# Fitting a helical minibinder to a mixed surface on lumazine synthase

A surface that mixes nonpolar side chains with charged ones poses two problems at once. A binder must shield the nonpolar groups from water, yet leave every charge it approaches either solvated or paired. The site considered here, on bacterial 6,7-dimethyl-8-ribityllumazine synthase, is such a surface, formed mostly by helices and their adjoining loops.

Target sequence: MRVIEGELDAKGLRFGVVVSRFNGFITEPLMVAAVDTLLRHGAASDDIVVVRVPGAWEIPQAAARLCERPDIDAVIALGCLMRGDTIHFDLIAGEVTKGLGALSRGRVPVAFGVLTTDGLEQSIHRAGAKHGNKGGEAAMAAIEQARVCAALRRGGEGAAATTTGGARPRGKRR

Starting 76-residue minibinder: GIEEIRREAEEFLRRFRAVHRAIRRGGDDEELRRELIRAKYALYAFAFRFALKYPDDDERQELFNELYDEVEARER

This is the structural model for those sequences.
Amino acid sequence: MRVIEGELDAKGLRFGVVVSRFNGFITEPLMVAAVDTLLRHGAASDDIVVVRVPGAWEIPQAAARLCERPDIDAVIALGCLMRGDTIHFDLIAGEVTKGLGALSRGRVPVAFGVLTTDGLEQSIHRAGAKHGNKGGEAAMAAIEQARVCAALRRGGEGAAATTTGGARPRGKRR
Amino acid sequence: GIEEIRREAEEFLRRFRAVHRAIRRGGDDEELRRELIRAKYALYAFAFRFALKYPDDDERQELFNELYDEVEARER
Repeated sequence: MRVIEGELDAKGLRFGVVVSRFNGFITEPLMVAAVDTLLRHGAASDDIVVVRVPGAWEIPQAAARLCERPDIDAVIALGCLMRGDTIHFDLIAGEVTKGLGALSRGRVPVAFGVLTTDGLEQSIHRAGAKHGNKGGEAAMAAIEQARVCAALRRGGEGAAATTTGGARPRGKRR
Repeated sequence: GIEEIRREAEEFLRRFRAVHRAIRRGGDDEELRRELIRAKYALYAFAFRFALKYPDDDERQELFNELYDEVEARER
């Protein structure tokens, strides 16, 4: 039996982080935790691109553009939808989830850190309080999946899951 | 009370301001960029702990908005 796993090592990986401005009180802590997680696991700050968008609706659009970039190894989507914020909550949450899900099956992983909650207290608990920080968790998933996807792209011909096929230095083409 | 909370908040703001000043002096230092992220994380973690402890306090909300506005203003 062959087992492929991804190391939690972000060295040499490039990340796109999409964060919505709507509910910034919650989404900023999500973004900061995600970036902190990437840095603590070896990413260079110059290899992290943060893209701000107006609201959750725009997240899949920006994520798609990042996924098209050959130098991006993983995308992290960060946002917050609270049930009381709009009568369109279920519609927006569904479309964002479907859009990111579709993108995540493409060339690079898309980590899901978009909160859908019943209100502010639940959002706070998932953005760095009682129940951890979903932004940091999404960053951890992005690191691991980038390594797994890179190993799988090498054809799985006995290459270790820790191989860094997606860990090209910026300027590998130089 | 609120005055004790404002005193604690000032310590987190002082850390954030000091890192921000150092960046203005030193430019694109990778270590300073990492420290800025850590200072913001500490500030937001404090804000959340305070927000959860005093969920129905209007003064809490005002203080939190002040903290958020301070960070946003300095990063413009």

All structures and outcomes here are computed predictions of binding, not measurements.

Target residues are always labelled as such, and all others belong to the binder. Initially, the binder's second helix runs from a polar loop at target S45 and D46, across target L39, V35 and V32, to a nonpolar patch around target F25 and I124. The third helix lies alongside, near target F25 and E28. Each variant is compared with the incumbent, the best design so far, and its changes are carried forward only if it ranks better.

## 1. A45S + E72Q

Neither A45, in the second helix, nor E72, in the third, touches the target consistently. The variant ranks better and becomes the incumbent. S45 still has no stable partner, but Q72 rests against target E28, and Y68 gains contact with target F25. Removing a negative charge beside a target carboxylate plausibly helps, although the two changes are not separated.

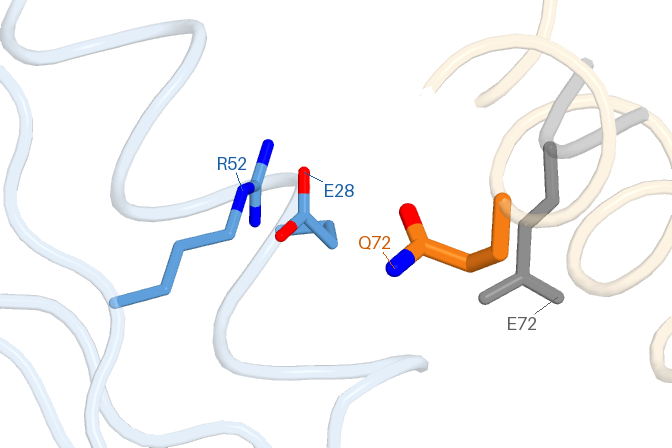
E72Q beside target E28 and R52, with the old side chain in gray, the new one in orange and target residues in blue. Dashes in these pictures mark polar contacts in a single prediction; the text goes by what most predictions agree on, which may be fewer bonds.

## 2. F48L

F48, in the second helix, lies against target I26, P29, I124 and A127. Leucine ranks better and is kept. It gives up target I26 but holds the others, while Q72 gains a hydrogen bond to target E28. A smaller, branched side chain may settle into this nonpolar patch more easily than a rigid ring.

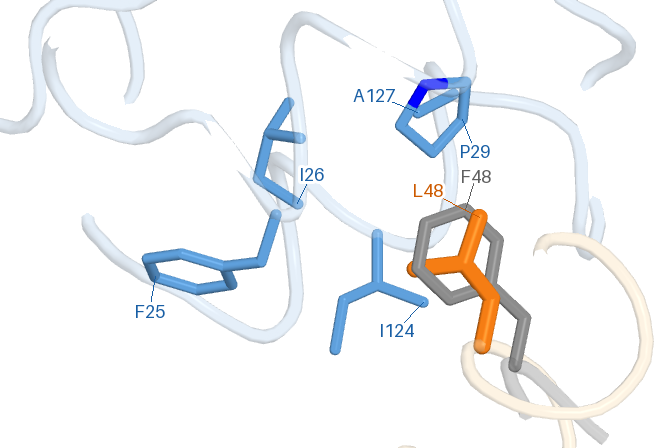
F48L among target F25, I26, P29, I124 and A127.

## 3. I37R + L52K + E75Y

In the second helix, I37 touches target V35, D36 and L39, and L52 touches target I124 and H125. In the third, E75 forms a salt bridge with target R52. The combination ranks far worse, and the binder cannot be placed reliably. Putting charges at nonpolar contacts and removing an ion pair could each be costly.

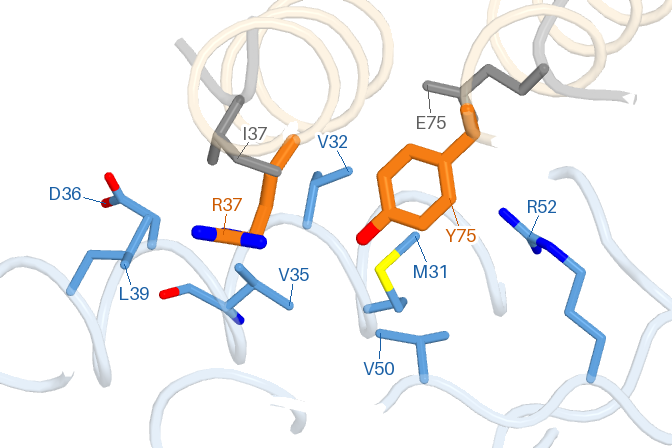
I37R and E75Y laid onto the earlier design's pose, near target V35, D36, L39 and R52.

## 4. R34S

R34, in the second helix, lies against target L39 and donates a hydrogen bond to its backbone. With this change alone, the design ranks far worse. No dependable binding geometry emerges. Serine is probably too short to replace either arginine's nonpolar stem or its distant polar tip.

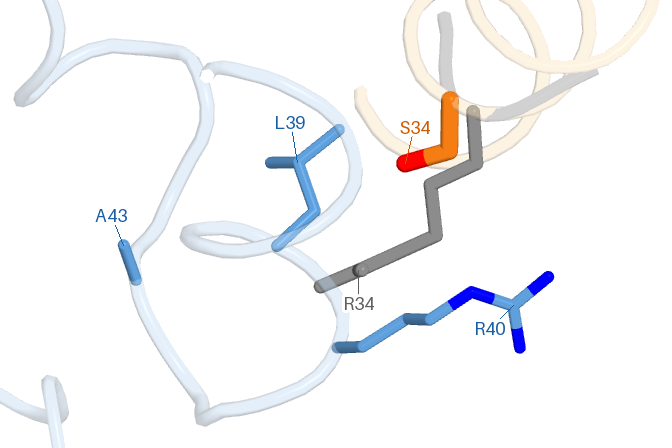
R34S with target L39, R40 and A43.

## 5. R33H + Y41H

Both positions lie in the second helix. R33 hydrogen-bonds to target S45 and pairs with target D46, while Y41 covers target V32 and A33. This variant ranks worse. H41 retains the tyrosine's partners, whereas H33 merely touches target S45. The lost polar interactions at position 33 are the likelier cause.

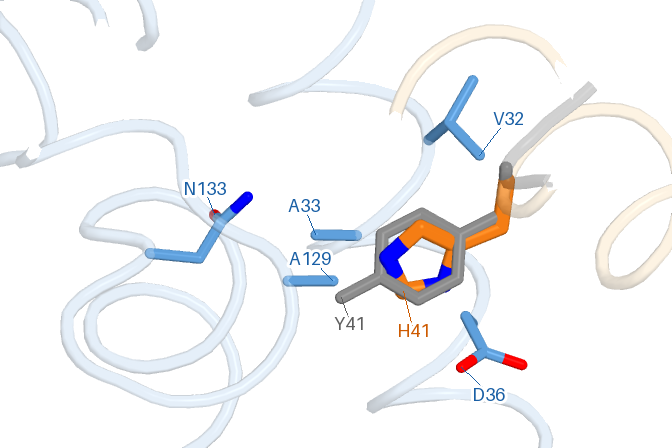
Y41H near target V32, A33 and D36.

## 6. I37V + F64W + Q72R

I37 sits against target V35, D36 and L39. On the third helix, F64 touches target F25, and Q72 hydrogen-bonds to target E28. The result ranks better, so all three changes enter the incumbent.

V37 keeps the same partners, while W64 spreads across target G24, F25 and E28. L48 and A51 also gain contact with target F25. R72 lies against target R52, an unpromising meeting of like charges. Fuller coverage of target F25 may outweigh that repulsion, but no single change can be credited.

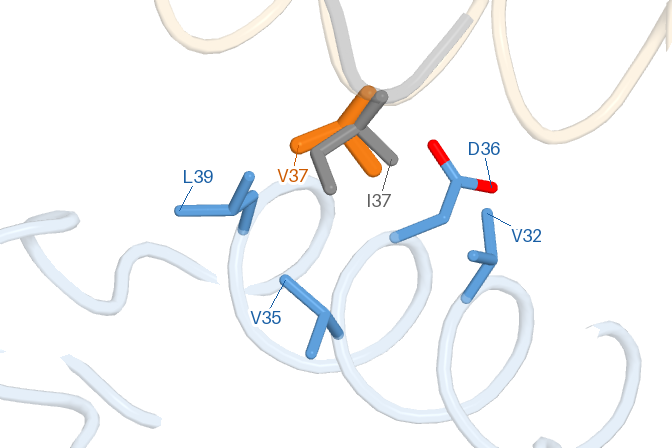
I37V with target V32, V35, D36 and L39.

## 7. V37Y + R49E + R72Q

V37 contacts target V35, D36 and L39, R72 adjoins target R52, and R49, in the second helix, has no regular partner. Against the new incumbent, the variant ranks far worse. Y37 trades target D36 for target V32, E49 reaches target K130, and Q72 makes only glancing contact. E75 loses its salt bridge. The bulky tyrosine may wedge the helix out of place, though the other changes could contribute.

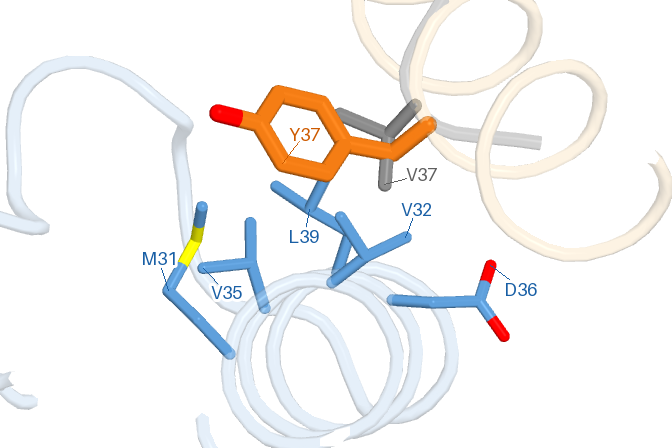
V37Y among target V32, V35, D36 and L39.

## 8. E30I + R34Y + R60K

E30, early in the second helix, hydrogen-bonds to the side chain and backbone of target S45. R34 touches target L39, and R60, in the third helix, meets target F25 and L120. These changes rank far worse, and the binder adopts a different pose. I30 now contacts target E121 and I124, Y34 contacts target F25 and I124, and K60 is disengaged. Replacing the polar residues that hold this end of the second helix probably frees it to move to the nonpolar patch.

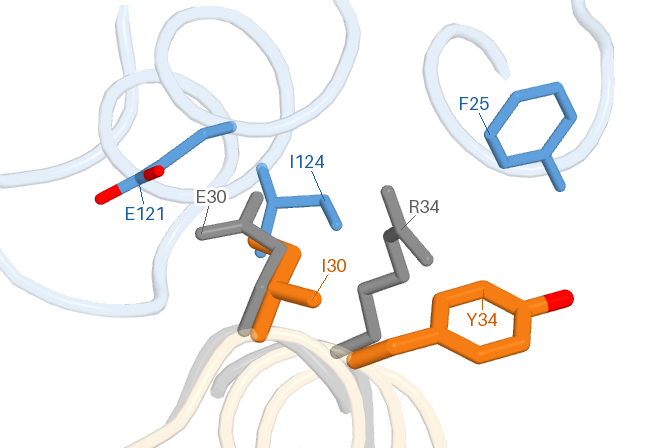
E30I and R34Y near target F25, E121 and I124, with the old binder laid onto the new pose.

## 9. Y41H + A47I + Y68W

Y41 covers target V32, A33 and D36, and A47, on the same helix, grazes target F25. Y68, on the third, rests on target E28. The design ranks far worse. H41 gains a hydrogen bond to target D36 but leaves target V32, neither I47 nor W68 holds a contact, and R72 parts from target R52. Added bulk may disturb how the helices sit, although the contacts single out no culprit.

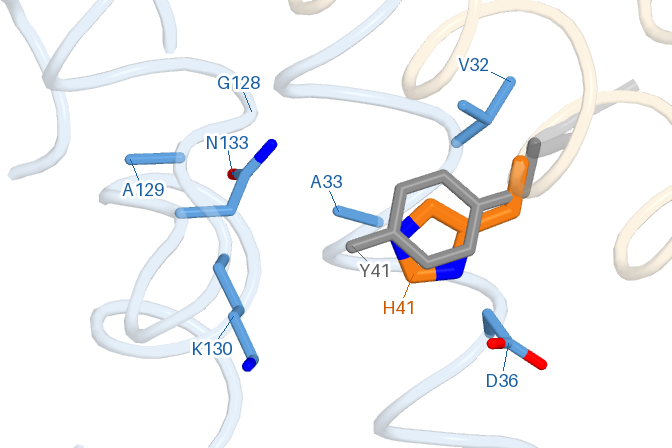
Y41H with target V32, A33, D36 and K130.

## 10. R33H + Y68W

R33 engages target S45 and D46, and Y68 touches target E28. This pair ranks far worse. W68 stays on target E28, but H33 loses both the hydrogen bond and the salt bridge, and E30, Y41 and R72 each shed a contact. The resemblance to variant 5 suggests that histidine is too short, and too seldom charged, to serve this loop.

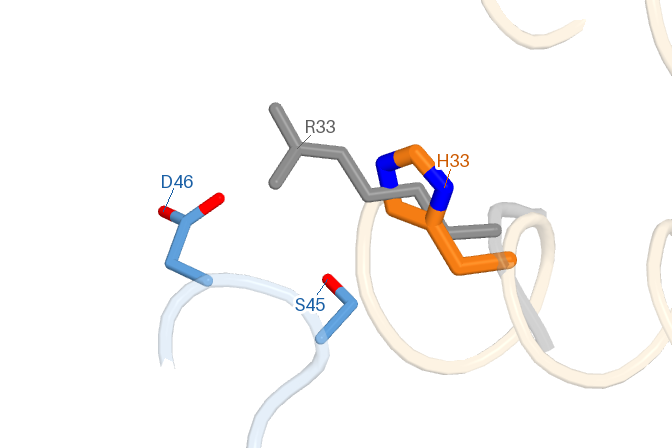
R33H beside target S45 and D46.

## 11. D29S + Y41H + R49E

D29, in a loop, and R49 lack lasting target contacts, while Y41 lies over target V32, A33 and D36. The ranking is essentially unchanged, and the incumbent stays. S29 and E49 remain unengaged, and H41 holds target V32 and A33. R33 loses its hydrogen bond to target S45 but keeps its salt bridge. Y41H and R49E therefore seem tolerable, which shifts suspicion to their companions in variants 5, 7 and 9.

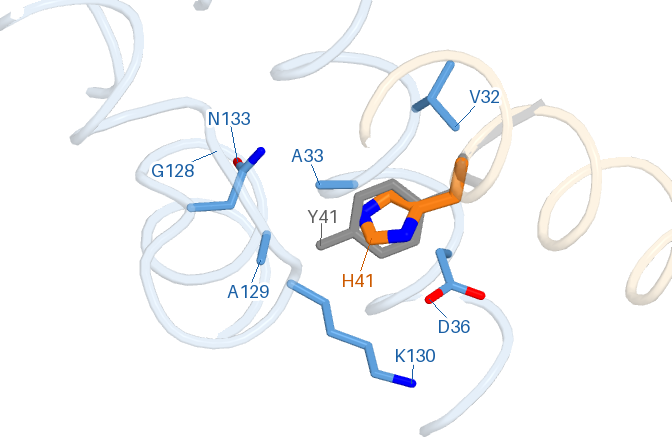
Y41H alongside target V32, A33, D36 and N133.

## 12. R33N + R60W + R72Y

R33 bonds to target S45 and D46, R60 lies on target F25 and L120, and R72 touches target R52. Replacing these arginines gives a design that ranks worse. N33 preserves a hydrogen bond to target S45 without the salt bridge, W60 keeps the same partners, and Y72 has none. The pattern again suggests that charge matters at position 33, without isolating it.

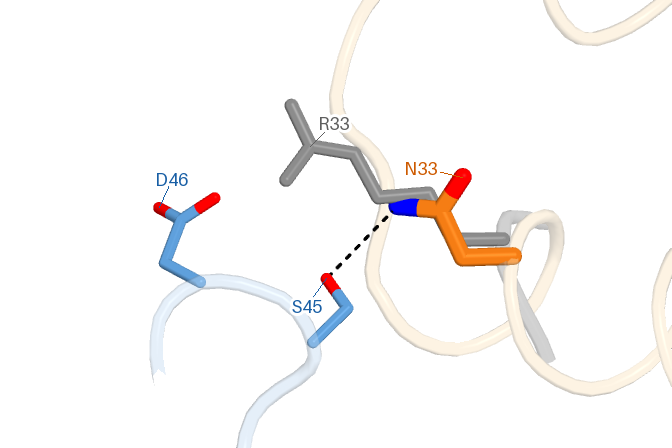
R33N beside target S45 and D46.

## 13. R33L + V37H + E75W

R33 and E75 form salt bridges with target D46 and R52, respectively, and V37 fits against target V35, D36 and L39. The variant ranks far worse, with no trustworthy placement from which to read contacts. Losing both ion pairs while enlarging position 37 is a plausible explanation.

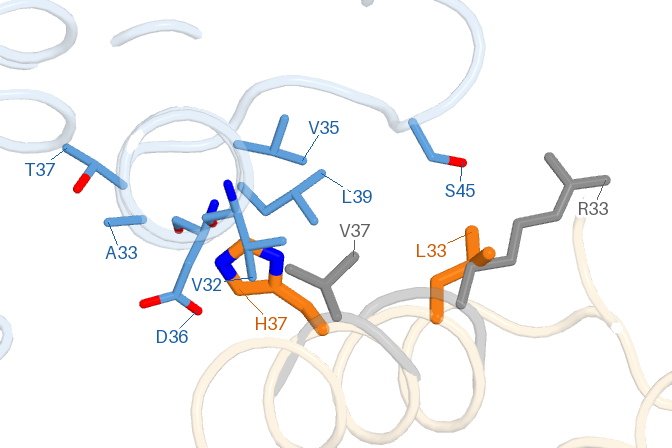
V37H and R33L laid onto the earlier design's pose, near target V35, D36, L39 and S45.

## 14. R49E + Y68W

R49 has no persistent partner, and Y68 leans on target E28. The variant ranks about level with the incumbent and is not adopted. E49 brushes target K130, while W68 touches target E28 and R52, and R72 loses its contact with the latter. Tryptophan can evidently be accommodated here, so Y68W alone is unlikely to explain variants 9 and 10.

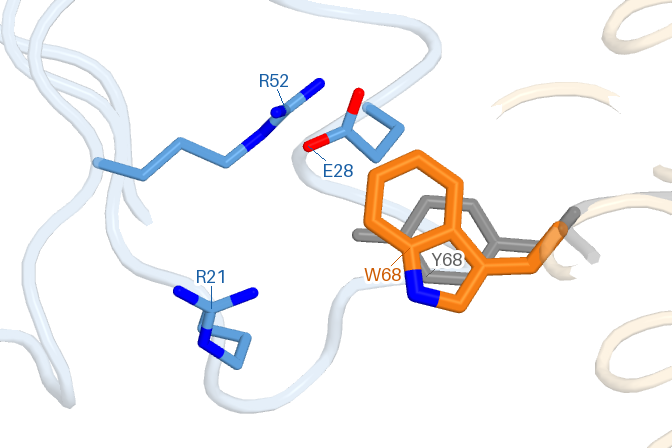
Y68W with target R21, E28 and R52.

## 15. L48G

L48 nestles among target F25, P29, I124 and A127. Glycine ranks far worse. It scarcely reaches target F25 and I124, and Y41 loses contact with target D36. Removing the side chain probably leaves the nonpolar patch unfilled and may also loosen the helix.

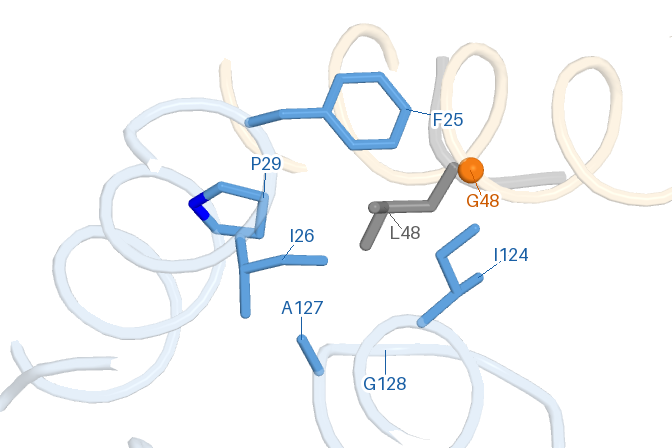
L48G among target F25, P29, I124 and A127.

## The resulting design and what the site favors

The best design is variant 6, which carries I37V + A45S + F48L + F64W + E72R relative to the start. It ranks far better than the starting design, and its interface is predicted with confidence.

Final sequence: GIEEIRREAEEFLRRFRAVHRAIRRGGDDEELRRELVRAKYALYSFALRFALKYPDDDERQELWNELYDEVRARER

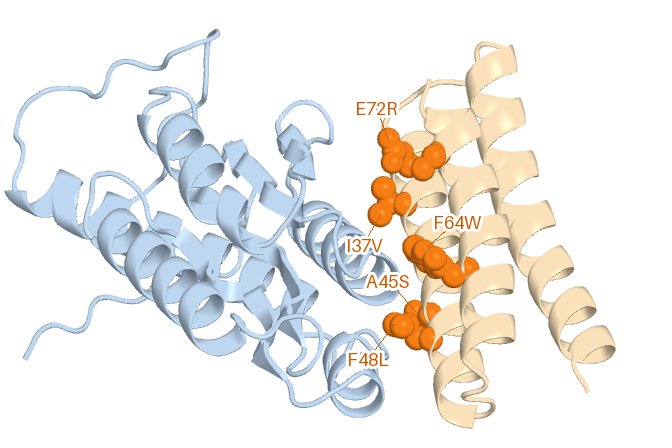
The final complex, with the target in pale blue, the binder in pale orange and side chains that differ from the start as orange spheres.

The predictions favor a second helix with polar anchors at one end and nonpolar packing at the other. E30 hydrogen-bonds to target S45, R33 pairs with target D46, and the long R34 reaches target L39. Position 37 suits a compact aliphatic residue, and K40, Y41 and Y44 surround target V32. At position 48, leucine is preferred to phenylalanine and strongly preferred to glycine, with A51 and L52 extending the coverage around target F25 and I124. On the third helix, the favored design places a broad aromatic, W64, over target F25 and an acid, E75, opposite target R52.

The predictions argue most directly against cutting back the side chains at positions 34 and 48, since those changes are tested alone. Combined changes also disfavor losing the positive charge at position 33 or putting large or polar residues at position 37. Positions 29, 41, 49 and 68 appear more permissive, although the alternatives tried there bring no predicted gain in binding.